# Changing a minibinder against an actinomycete nitroreductase

Target nitroreductase: MARRIPRWLARAPIPLYRHGLGRLLGRRLLMLEHRGRRSGLPRYVVLEVADREPGCLFIASGHGQDSQWFRNLRADPHVRVWTGPQRGVPARATVLTGEETRQRLEIYRRRHRRAAAALGRTLDIPELRDTGPLPADVDARLPLVRLDLGEG

Starting binder, 63 residues: MDEEEESEEEEEEELQKEYQKAISLLEYAKKNGKDSKKVEKKAQVHLIKYVKFAKKHSFFFFV

Predicted starting complex, target first:
């Protein structure tokens, strides 16, 4: 049985972001506020920043299509982001598909070898631990989401 | 069972205790309107190990 990360470890940054201590957590994490698709209530999750460009951040769904935050973003793409010193910045989520997803995952795999290997083990995508071509359906198995900051 | 697993649980418990001390300081100060800068500095001391863990292992936050 695969060892799971204790829930408190995964969720511990939430109070830190709420207290304005996000700057301590660096640039590789964010807290995402998303809306429950049934309840309409705000929900919070902490995620790795897979990549960043001016004005936008990229996150990956490590449980594929089944992540609750991913399903919620598809229903309502208006979110808020905490990362580093930024607090509750409105953002709009866009699910990436096709070649763009594959290209960004190839970059991610090169830049973050340990992270890619961990995701490859979790999602049973051995190509993430290797340098060869990623599967044609990798965008369905490891979805990427672009968060455009300032566009709530 | 395994001494390695028991040792890791003890280390996790210690990490969680230090983390909780930091959160308790922050929450108490917020409820009582205390100077948040001084409290932040005190809380950061108790957060050192967790922050180091989170930054080193950011890939564990992919759910």
């Amino acid at each position: 049985m695969a060892r799971r990360i204790p829930r408190w470890l995964a969720r511990a940054p939430i109070p830190l972001y709420r207290h304005g201590l996000g700057r301590l957590l660096g640039r590789r994490l964010l807290m995402l506020e998303h809306r429950g698709r049934r309840s309409g209530l705000p929900r919070y999750v902490v995620l790795e920043v897979a990549d960043r460009e001016p004005g936008c951040l990229f996150i990956a769904s490590g449980h594929g299509q089944d992540s609750q935050w991913f399903r919620n973003l598809r229903a309502d793409p208006h979110v808020r982001v905490w990362t580093g010193p930024q607090r509750g910045v409105p953002a709009r989520a866009t699910v990436l598909t096709g070649e763009e997803t594959r290209q960004r995952l190839e970059i991610y795999r090169r830049r973050h070898r340990r992270a890619a290997a961990a995701l490859g083990r979790t999602l049973d995508i051995p190509e993430l631990r290797d340098t060869g071509p990623l599967p044609a359906d990798v965008d369905a198995r490891l979805p990427l989401v672009r968060l455009d900051l300032g566009e709530g | 069972m395994d001494e390695e697993e028991e040792s890791e649980e003890e280390e996790e418990e210690e990490l969680q205790k230090e983390y909780q001390k930091a959160i308790s300081l922050l929450e108490y100060a917020k409820k009582n309107g205390k100077d948040s800068k001084k409290v932040e500095k005190k809380a950061q001391v108790h957060l050192i190990k967790y922050v180091k863990f989170a930054k080193k292992h950011s890939f564990f936050f992919f759910v």

The site had two main parts. The binder's two helices lay against a largely hydrophobic helical stretch of the target, from Trp8 to Leu25. Its tail, Phe59 to Val63, reached the target's strands around Leu29 and Val46, the loop at Gly62, and the helix bearing Ala115 and Leu119.

All structures and binding changes here were predicted by computation, and none was measured. Each variant was built on and compared with the best design so far, the incumbent. Changes came in sets, so explanations involving any one of them are inferences.

## L15M, E40W, V51Y, F59K

The L15M/E40W/V51Y/F59K variant showed greatly reduced predicted binding. No reliable pose emerged, so only the old contacts offered clues. Binder Leu15 and Val51 had touched target Trp8 and Leu24. Tryptophan at 40 could not keep the salt bridge to target Arg23, and Lys59 put a charge where a ring had covered target Ala115 and Ala118.

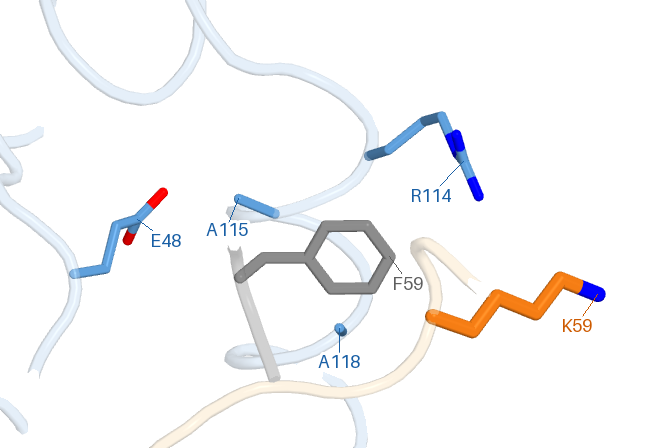
F59K laid onto the earlier pose near target Arg114, Ala115 and Ala118, with the old side chain gray, the new one orange and target residues blue. Each close-up shows one of several predicted models, with close polar atoms joined by dashes; the discussion ignores those that don't recur across predictions.

## Q16R, Y19H, E40F, F59Y

Given Q16R, Y19H, E40F and F59Y, computed binding dropped sharply, and the model could not place the binder with confidence. Binder Gln16 and Tyr19 had both leaned on target Trp8, with Tyr19 also reaching Ala12 and Leu16. A smaller, more polar histidine may have covered that patch poorly. Phe40 again removed the acid facing target Arg23.

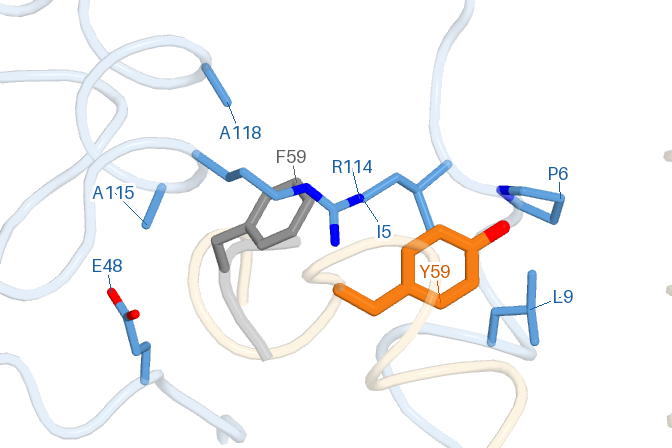
F59Y laid onto the earlier pose, with target Ile5, Leu9, Ala115 and Ala118.

## E12S, Y19F, K30G

The set E12S, Y19F and K30G roughly matched the incumbent in prediction and was not kept. In a shifted pose, binder Phe19 lost tyrosine's hydrogen bond to the target's Ala12 backbone but lay against Ala12, Pro13 and Leu16, suggesting that the ring mattered more than the hydroxyl. Ser12 gave up the hydrogen bond to target Trp8, and Gly30 no longer reached target His19.

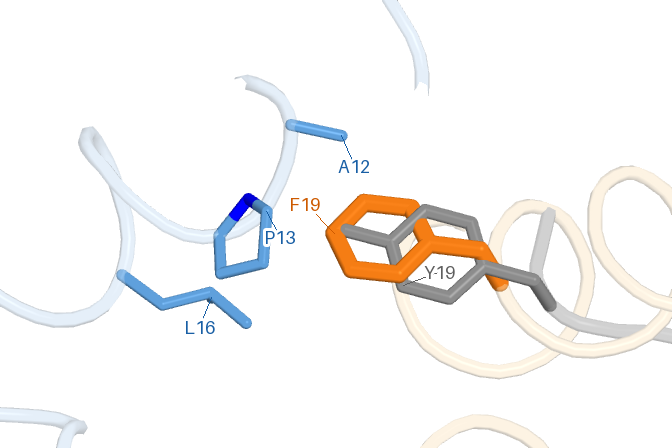
Y19F with target Ala12, Pro13 and Leu16, the old binder laid onto the new pose.

## F61Y, F62Y, V63A

The F61Y/F62Y/V63A variant was predicted to leave the binder about as able to bind, so the incumbent stayed. Both tyrosines kept their predecessors' contacts. Binder Tyr61 added target Ile5 and a hydrogen bond to the Leu9 backbone, while Tyr62 added target Leu123. Ala63 lost target His63 and Ser67 but held its backbone bond to Trp69. Gains and losses may have cancelled.

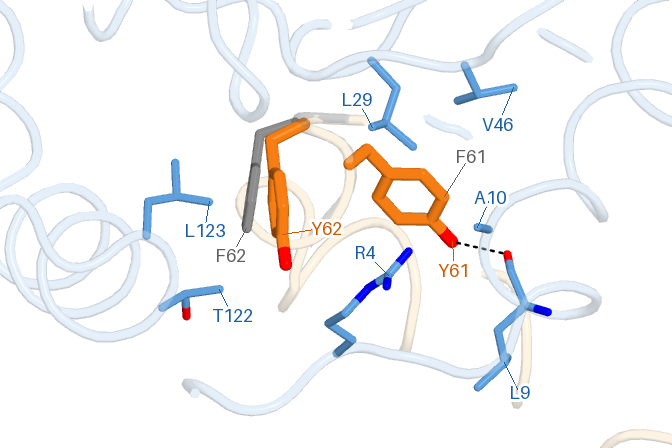
F61Y and F62Y with target Leu9, Ala10, Leu29, Val46, Thr122 and Leu123.

## Q44L, L47F, F60Y, F61M

The Q44L/L47F/F60Y/F61M variant showed far weaker modelled binding, with no dependable pose. Binder Gln44, Leu47 and Phe60 had met target Leu24, Leu16 and Ile5 respectively, and Phe61 had sat among target Ala10, Pro13, Leu29, Val46 and Leu47. The replacements were all reasonably hydrophobic, so shape may have been the trouble, though the contacts could not say where.

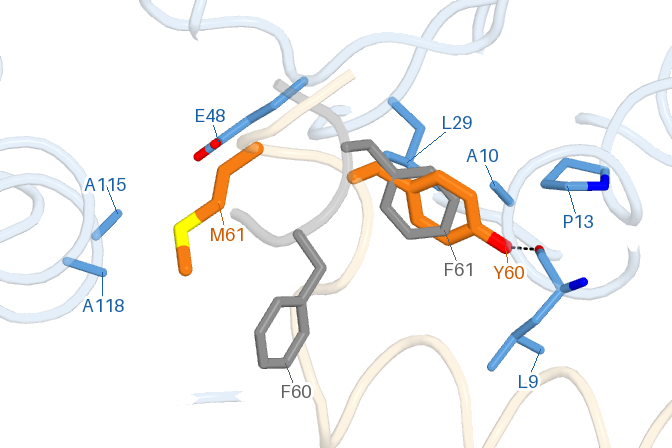
F61M and F60Y with target Ala10, Pro13, Leu29, Ala115 and Ala118.

## E8G, E12L, Q16W, Y19K

With E8G, E12L, Q16W and Y19K, predicted binding fell steeply and the pose became uncertain. These changes rewrote one face of the first helix. They removed the groups that bonded to target Arg3 and Trp8, added bulk beside Trp8, and replaced the ring over target Ala12 with a charge. Glycine also tends to destabilize helices.

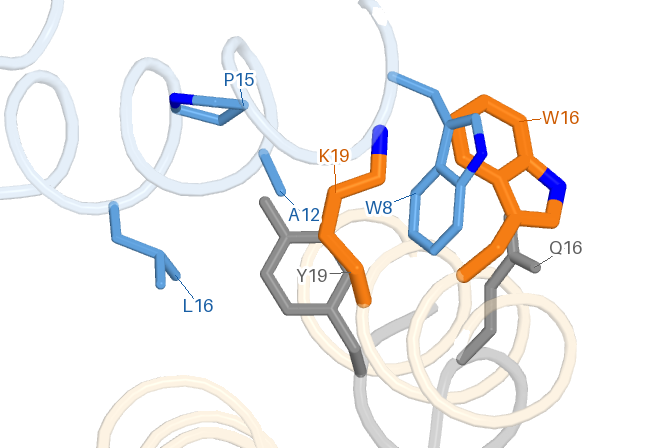
Y19K and Q16W with target Trp8, Ala12, Pro15 and Leu16.

## D35I, H46F, V63Q

The set D35I, H46F and V63Q outperformed the incumbent in prediction and replaced it. Binder Asp35 and His46 had made no lasting contact, whereas Ile35 rested on target His19 and Phe46 grazed target Ala12. Gln63 traded target His63 for Val45 and Leu47, keeping the backbone bond to Trp69.

The pose also moved. Binder Ile23 gained target Pro15, binder Leu47 gained target Leu24 and Leu25, and Phe59 now lay on target Arg3, Ile5 and Pro6. Broader nonpolar coverage plausibly outweighed the losses, which included Glu27's hydrogen bond to target His19.

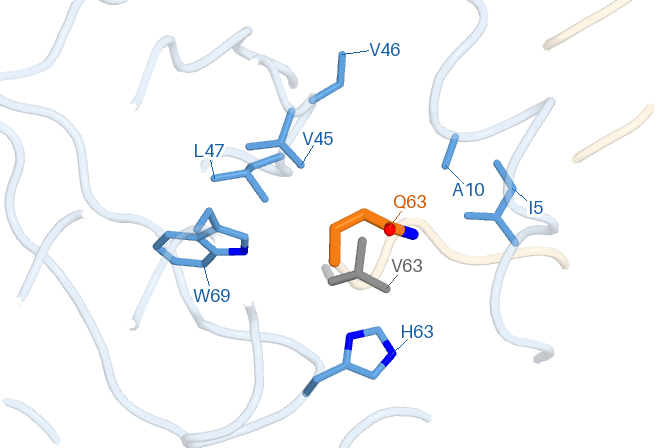
V63Q with target Val45, Leu47, His63 and Trp69.

## E40F, F53A, F59Y, F61Y

The E40F/F53A/F59Y/F61Y variant was expected to leave the binder far less able to bind, and it had no trustworthy pose. Binder Ala53 removed a ring from target Leu9, and Phe40 sacrificed the salt bridge to target Arg23. Tyr61 had been tolerated earlier, albeit in a different pose, which cast more suspicion on the other three changes.

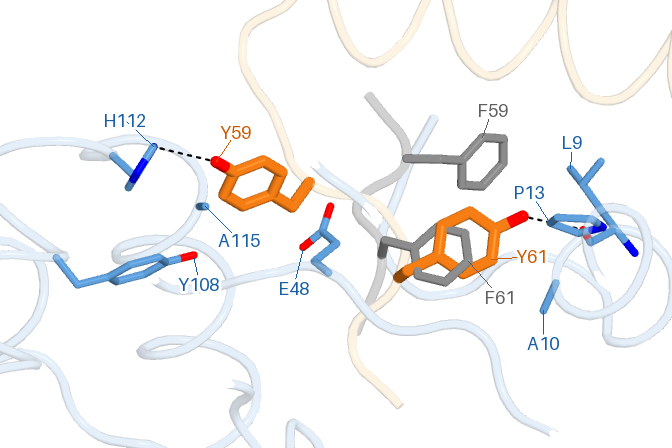
F61Y and F59Y with target Leu9, Ala10, Pro13, His112 and Ala115.

## E12L, Y19N, V51L

The E12L/Y19N/V51L variant showed much poorer computed binding. Binder Leu12 still touched target Trp8 but could not hydrogen-bond to it. Asn19 only brushed target Ala12, where tyrosine had covered both Ala12 and Trp8, and binder Leu15 lost Trp8 too. Position 51 made no steady contact either way, so the weakened hold around Trp8 was the likelier cause.

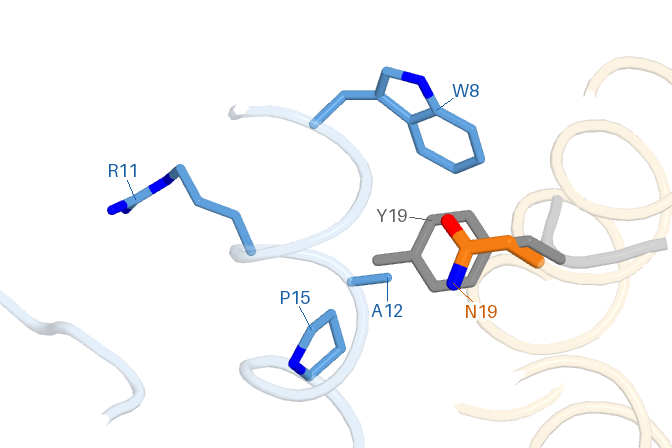
Y19N with target Trp8, Arg11, Ala12 and Pro15.

## E9K, A54L, S58K, F61L

Given E9K, A54L, S58K and F61L, predicted binding rose, and this became the incumbent. Binder Leu54 reached target Leu9, which alanine had not, and Tyr50 gained target Ala12. The smaller Leu61 kept only target Ala10 and Leu29. Lys58 lost serine's backbone bond to target Arg3, Phe60 lost its backbone bonds to target Arg3 and Ile5, and Lys9 stayed off the interface. Closer packing around Leu9 may have helped, but with so much lost, the contacts explained the gain only partly.

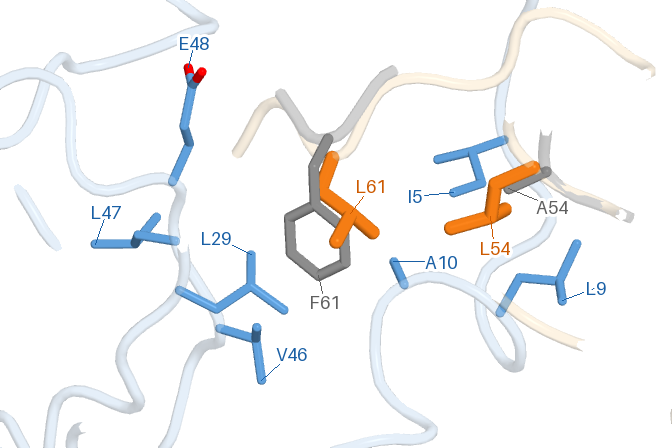
F61L and A54L with target Ile5, Leu9, Ala10, Leu29 and Val46.

## Q44R, F59I, F60Y

The set Q44R, F59I and F60Y underperformed the incumbent in the model. Binder Phe59 had spanned target Arg3 to Pro6 plus Leu9, while Ile59 reached only Arg3 and Ile5. Arg44 kept target Leu24, and Tyr60 kept target Arg114, Ala115 and Ala118. The smaller footprint at 59 was a plausible cost, as was binder Lys58 coming close to the like-charged target Arg114.

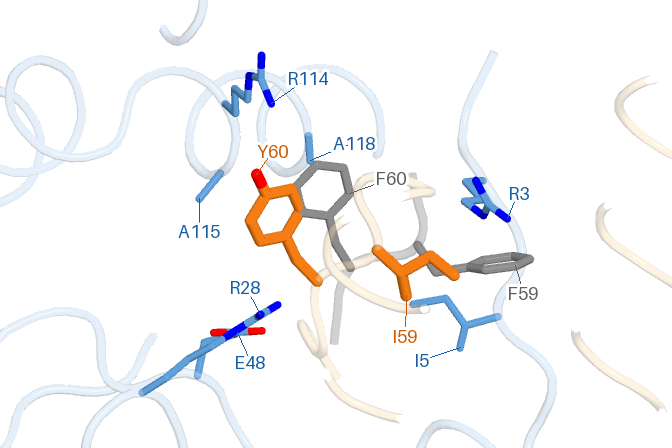
F59I and F60Y with target Arg3, Ile5, Arg114, Ala115 and Ala118.

## Q16E, Y50M, H57D

The Q16E/Y50M/H57D variant was predicted to leave the binder much less able to bind. Binder Tyr50 had hydrogen-bonded to the target's Leu9 backbone while covering Leu9, Ala12 and Pro13. Met50, lacking both ring and hydroxyl, kept only the Leu9 packing. Glu16 let go of target Trp8, Asp57 lost the backbone bond to target Arg3, and the pose shifted. Several anchors seemed to have loosened together.

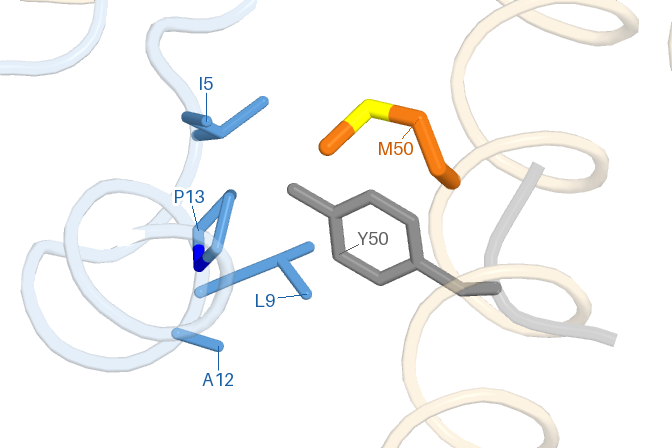
Y50M with target Ile5, Leu9, Ala12 and Pro13.

## L26Y, A43E, F46T

The L26Y/A43E/F46T variant showed essentially unchanged predicted binding and was set aside. Binder Glu43 reached target Leu16, His19 and Leu21 and hydrogen-bonded to His19, where alanine had hardly made contact. However, Tyr26 lost target Leu16 and Leu21, Thr46 lost target Ala12, and binder Lys30 and Ile35 left His19. Contacts seemed to have been redistributed with little net gain.

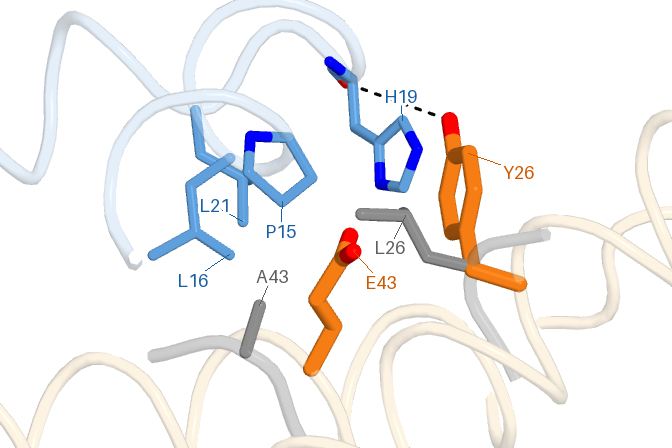
A43E and L26Y with target Pro15, Leu16, His19 and Leu21.

## I23T, F62W, Q63N

With I23T, F62W and Q63N, modelled binding dropped. Binder Thr23 still met target Pro15. Trp62 left target Ala115, Ala118 and Leu119 for Leu123, perhaps being too large for the old spot. Asn63, one methylene shorter than glutamine, kept target Val45 but lost Leu47 and the backbone bond with Gly62.

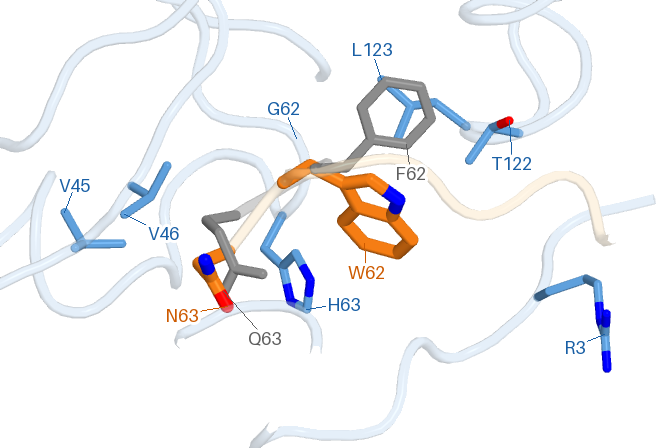
Q63N and F62W with target Val45, Gly62, His63 and Leu123.

## Q16L, E27T, H57E

The set Q16L, E27T and H57E fell short of the incumbent in prediction. Binder Leu16 still lay on target Trp8, and Thr27 lost only a marginal touch on target His19. Glu57 formed a salt bridge with target Arg3 in place of a backbone hydrogen bond. Exposed salt bridges often contribute little, but the contacts did not really explain the decline.

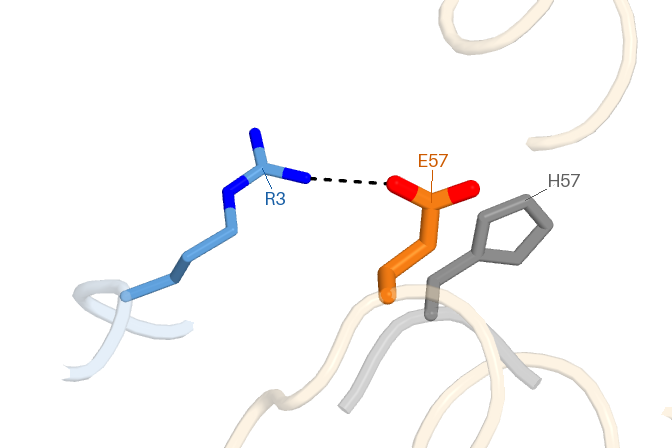
H57E with target Arg3.

## K30Q, A43G, L54I, F62L

The K30Q/A43G/L54I/F62L variant was expected to leave the binder less able to bind. Binder Leu62 moved from target Ala115, Ala118 and Leu119 to Gly62 and Thr122. Gln30 kept target His19, and Ile54 kept target Leu9 while adding Ile5. Gly43 lost only faint contacts, but glycine and branched isoleucine both suit a helix less well than the residues they replaced. Either that or the displaced side chain at 62 could have been responsible.

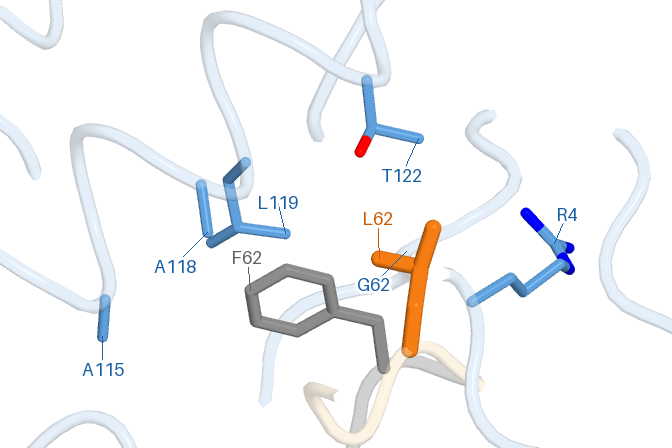
F62L with target Gly62, Ala115, Ala118, Leu119 and Thr122.

## Y19V, H57W, F62E

The Y19V/H57W/F62E variant showed a large predicted loss of binding and could not be placed reliably. Binder Val19 removed the ring from target Trp8 and Ala12, Trp57 added bulk near target Arg3, and Glu62 offered a charge to nonpolar target Ala115, Ala118 and Leu119. Two separate hydrophobic patches had probably suffered at once.

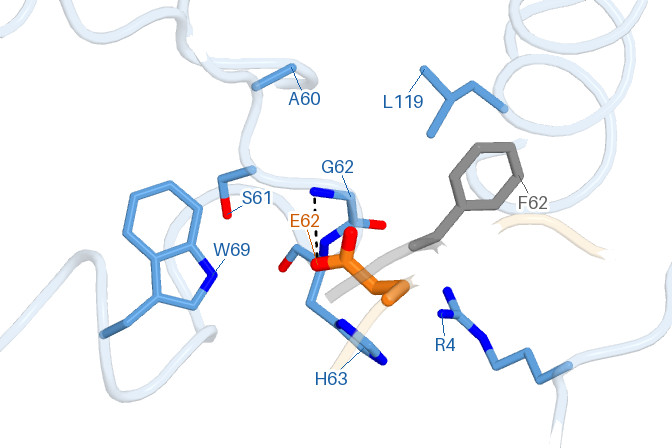
F62E with target Arg4, Gly62, His63, Trp69 and Leu119.

## E27G, F53L, L54F, Q63M

Given E27G, F53L, L54F and Q63M, computed binding fell heavily. Binder Leu53 kept target Leu9, but Phe54 moved from Leu9 to Ile5. Met63 exchanged target Val45 and Leu47 for His63 and lost backbone bonds to Gly62 and Ser67. Binder Glu8 and His57 both released target Arg3, and Gly27 may have weakened the first helix. The damage appeared to be spread out.

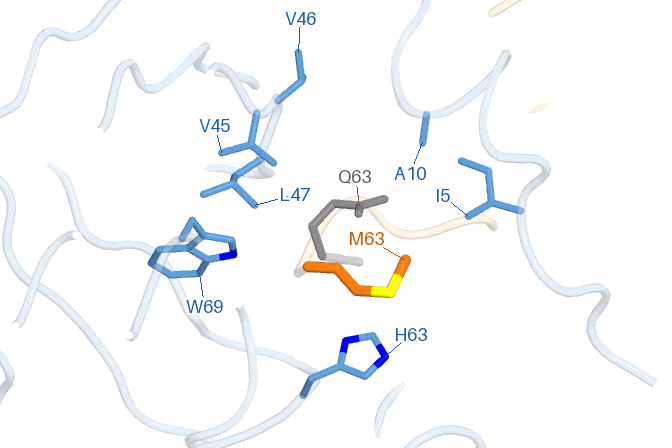
Q63M with target Val45, Leu47, His63 and Trp69.

## Y19L, K30R, E40H, F59I

The set Y19L, K30R, E40H and F59I ranked far below the incumbent in prediction, without a credible pose. K30R, beside target His19, was conservative. The others removed the ring on target Trp8, the acid facing target Arg23 and the ring along target Arg3 to Pro6, each a feature missing from earlier unsuccessful variants.

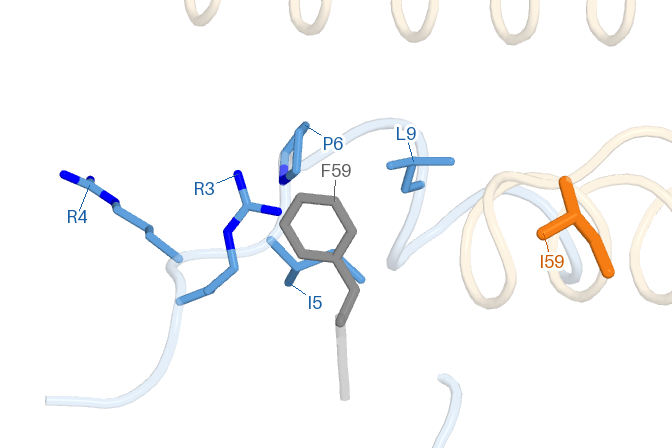
F59I laid onto the earlier pose, with target Arg3, Arg4, Ile5, Pro6 and Leu9.

## The final design

The best design carried D35I, H46F and V63Q, followed by E9K, A54L, S58K and F61L. Its predicted binding was far better than the starting binder's, and its interface was modelled with confidence.

Final binder: MDEEEESEKEEEEELQKEYQKAISLLEYAKKNGKISKKVEKKAQVFLIKYVKFLKKHKFFLFQ

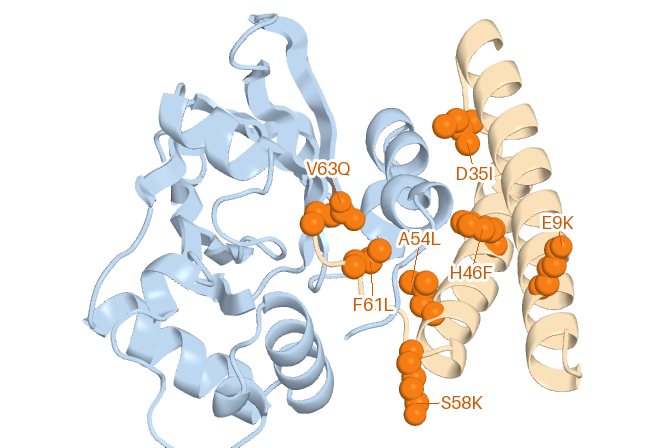
The final complex, with the target pale blue, the binder pale orange and side chains that differ from the start as orange spheres.

## What this target wants from a binder

The predictions favored broad nonpolar coverage of the target's helical stretch. That meant a six-membered aromatic ring at binder position 19 near target Trp8 and Ala12, and Tyr50, Phe53 and Leu54 around target Leu9. Binder Leu26, Ile35 and Leu47 covered the area from target Leu16 to Leu25, and binder Glu8 and Glu40 supplied acids for target Arg3 and Arg23.

In the tail, the predictions favored phenylalanine at 59 along target Arg3 to Pro6, rings at 60 and 62 on the target's Ala115 helix, a hydrophobic residue such as leucine at 61, and glutamine at 63, which combined packing with backbone hydrogen bonds.

They disfavored sets that replaced Glu40 or Phe59, put anything tried other than phenylalanine in place of Tyr19, or gave position 62 a charge, a leucine or a tryptophan. No change was tested alone, so these recurring patterns deserve more weight than any single result.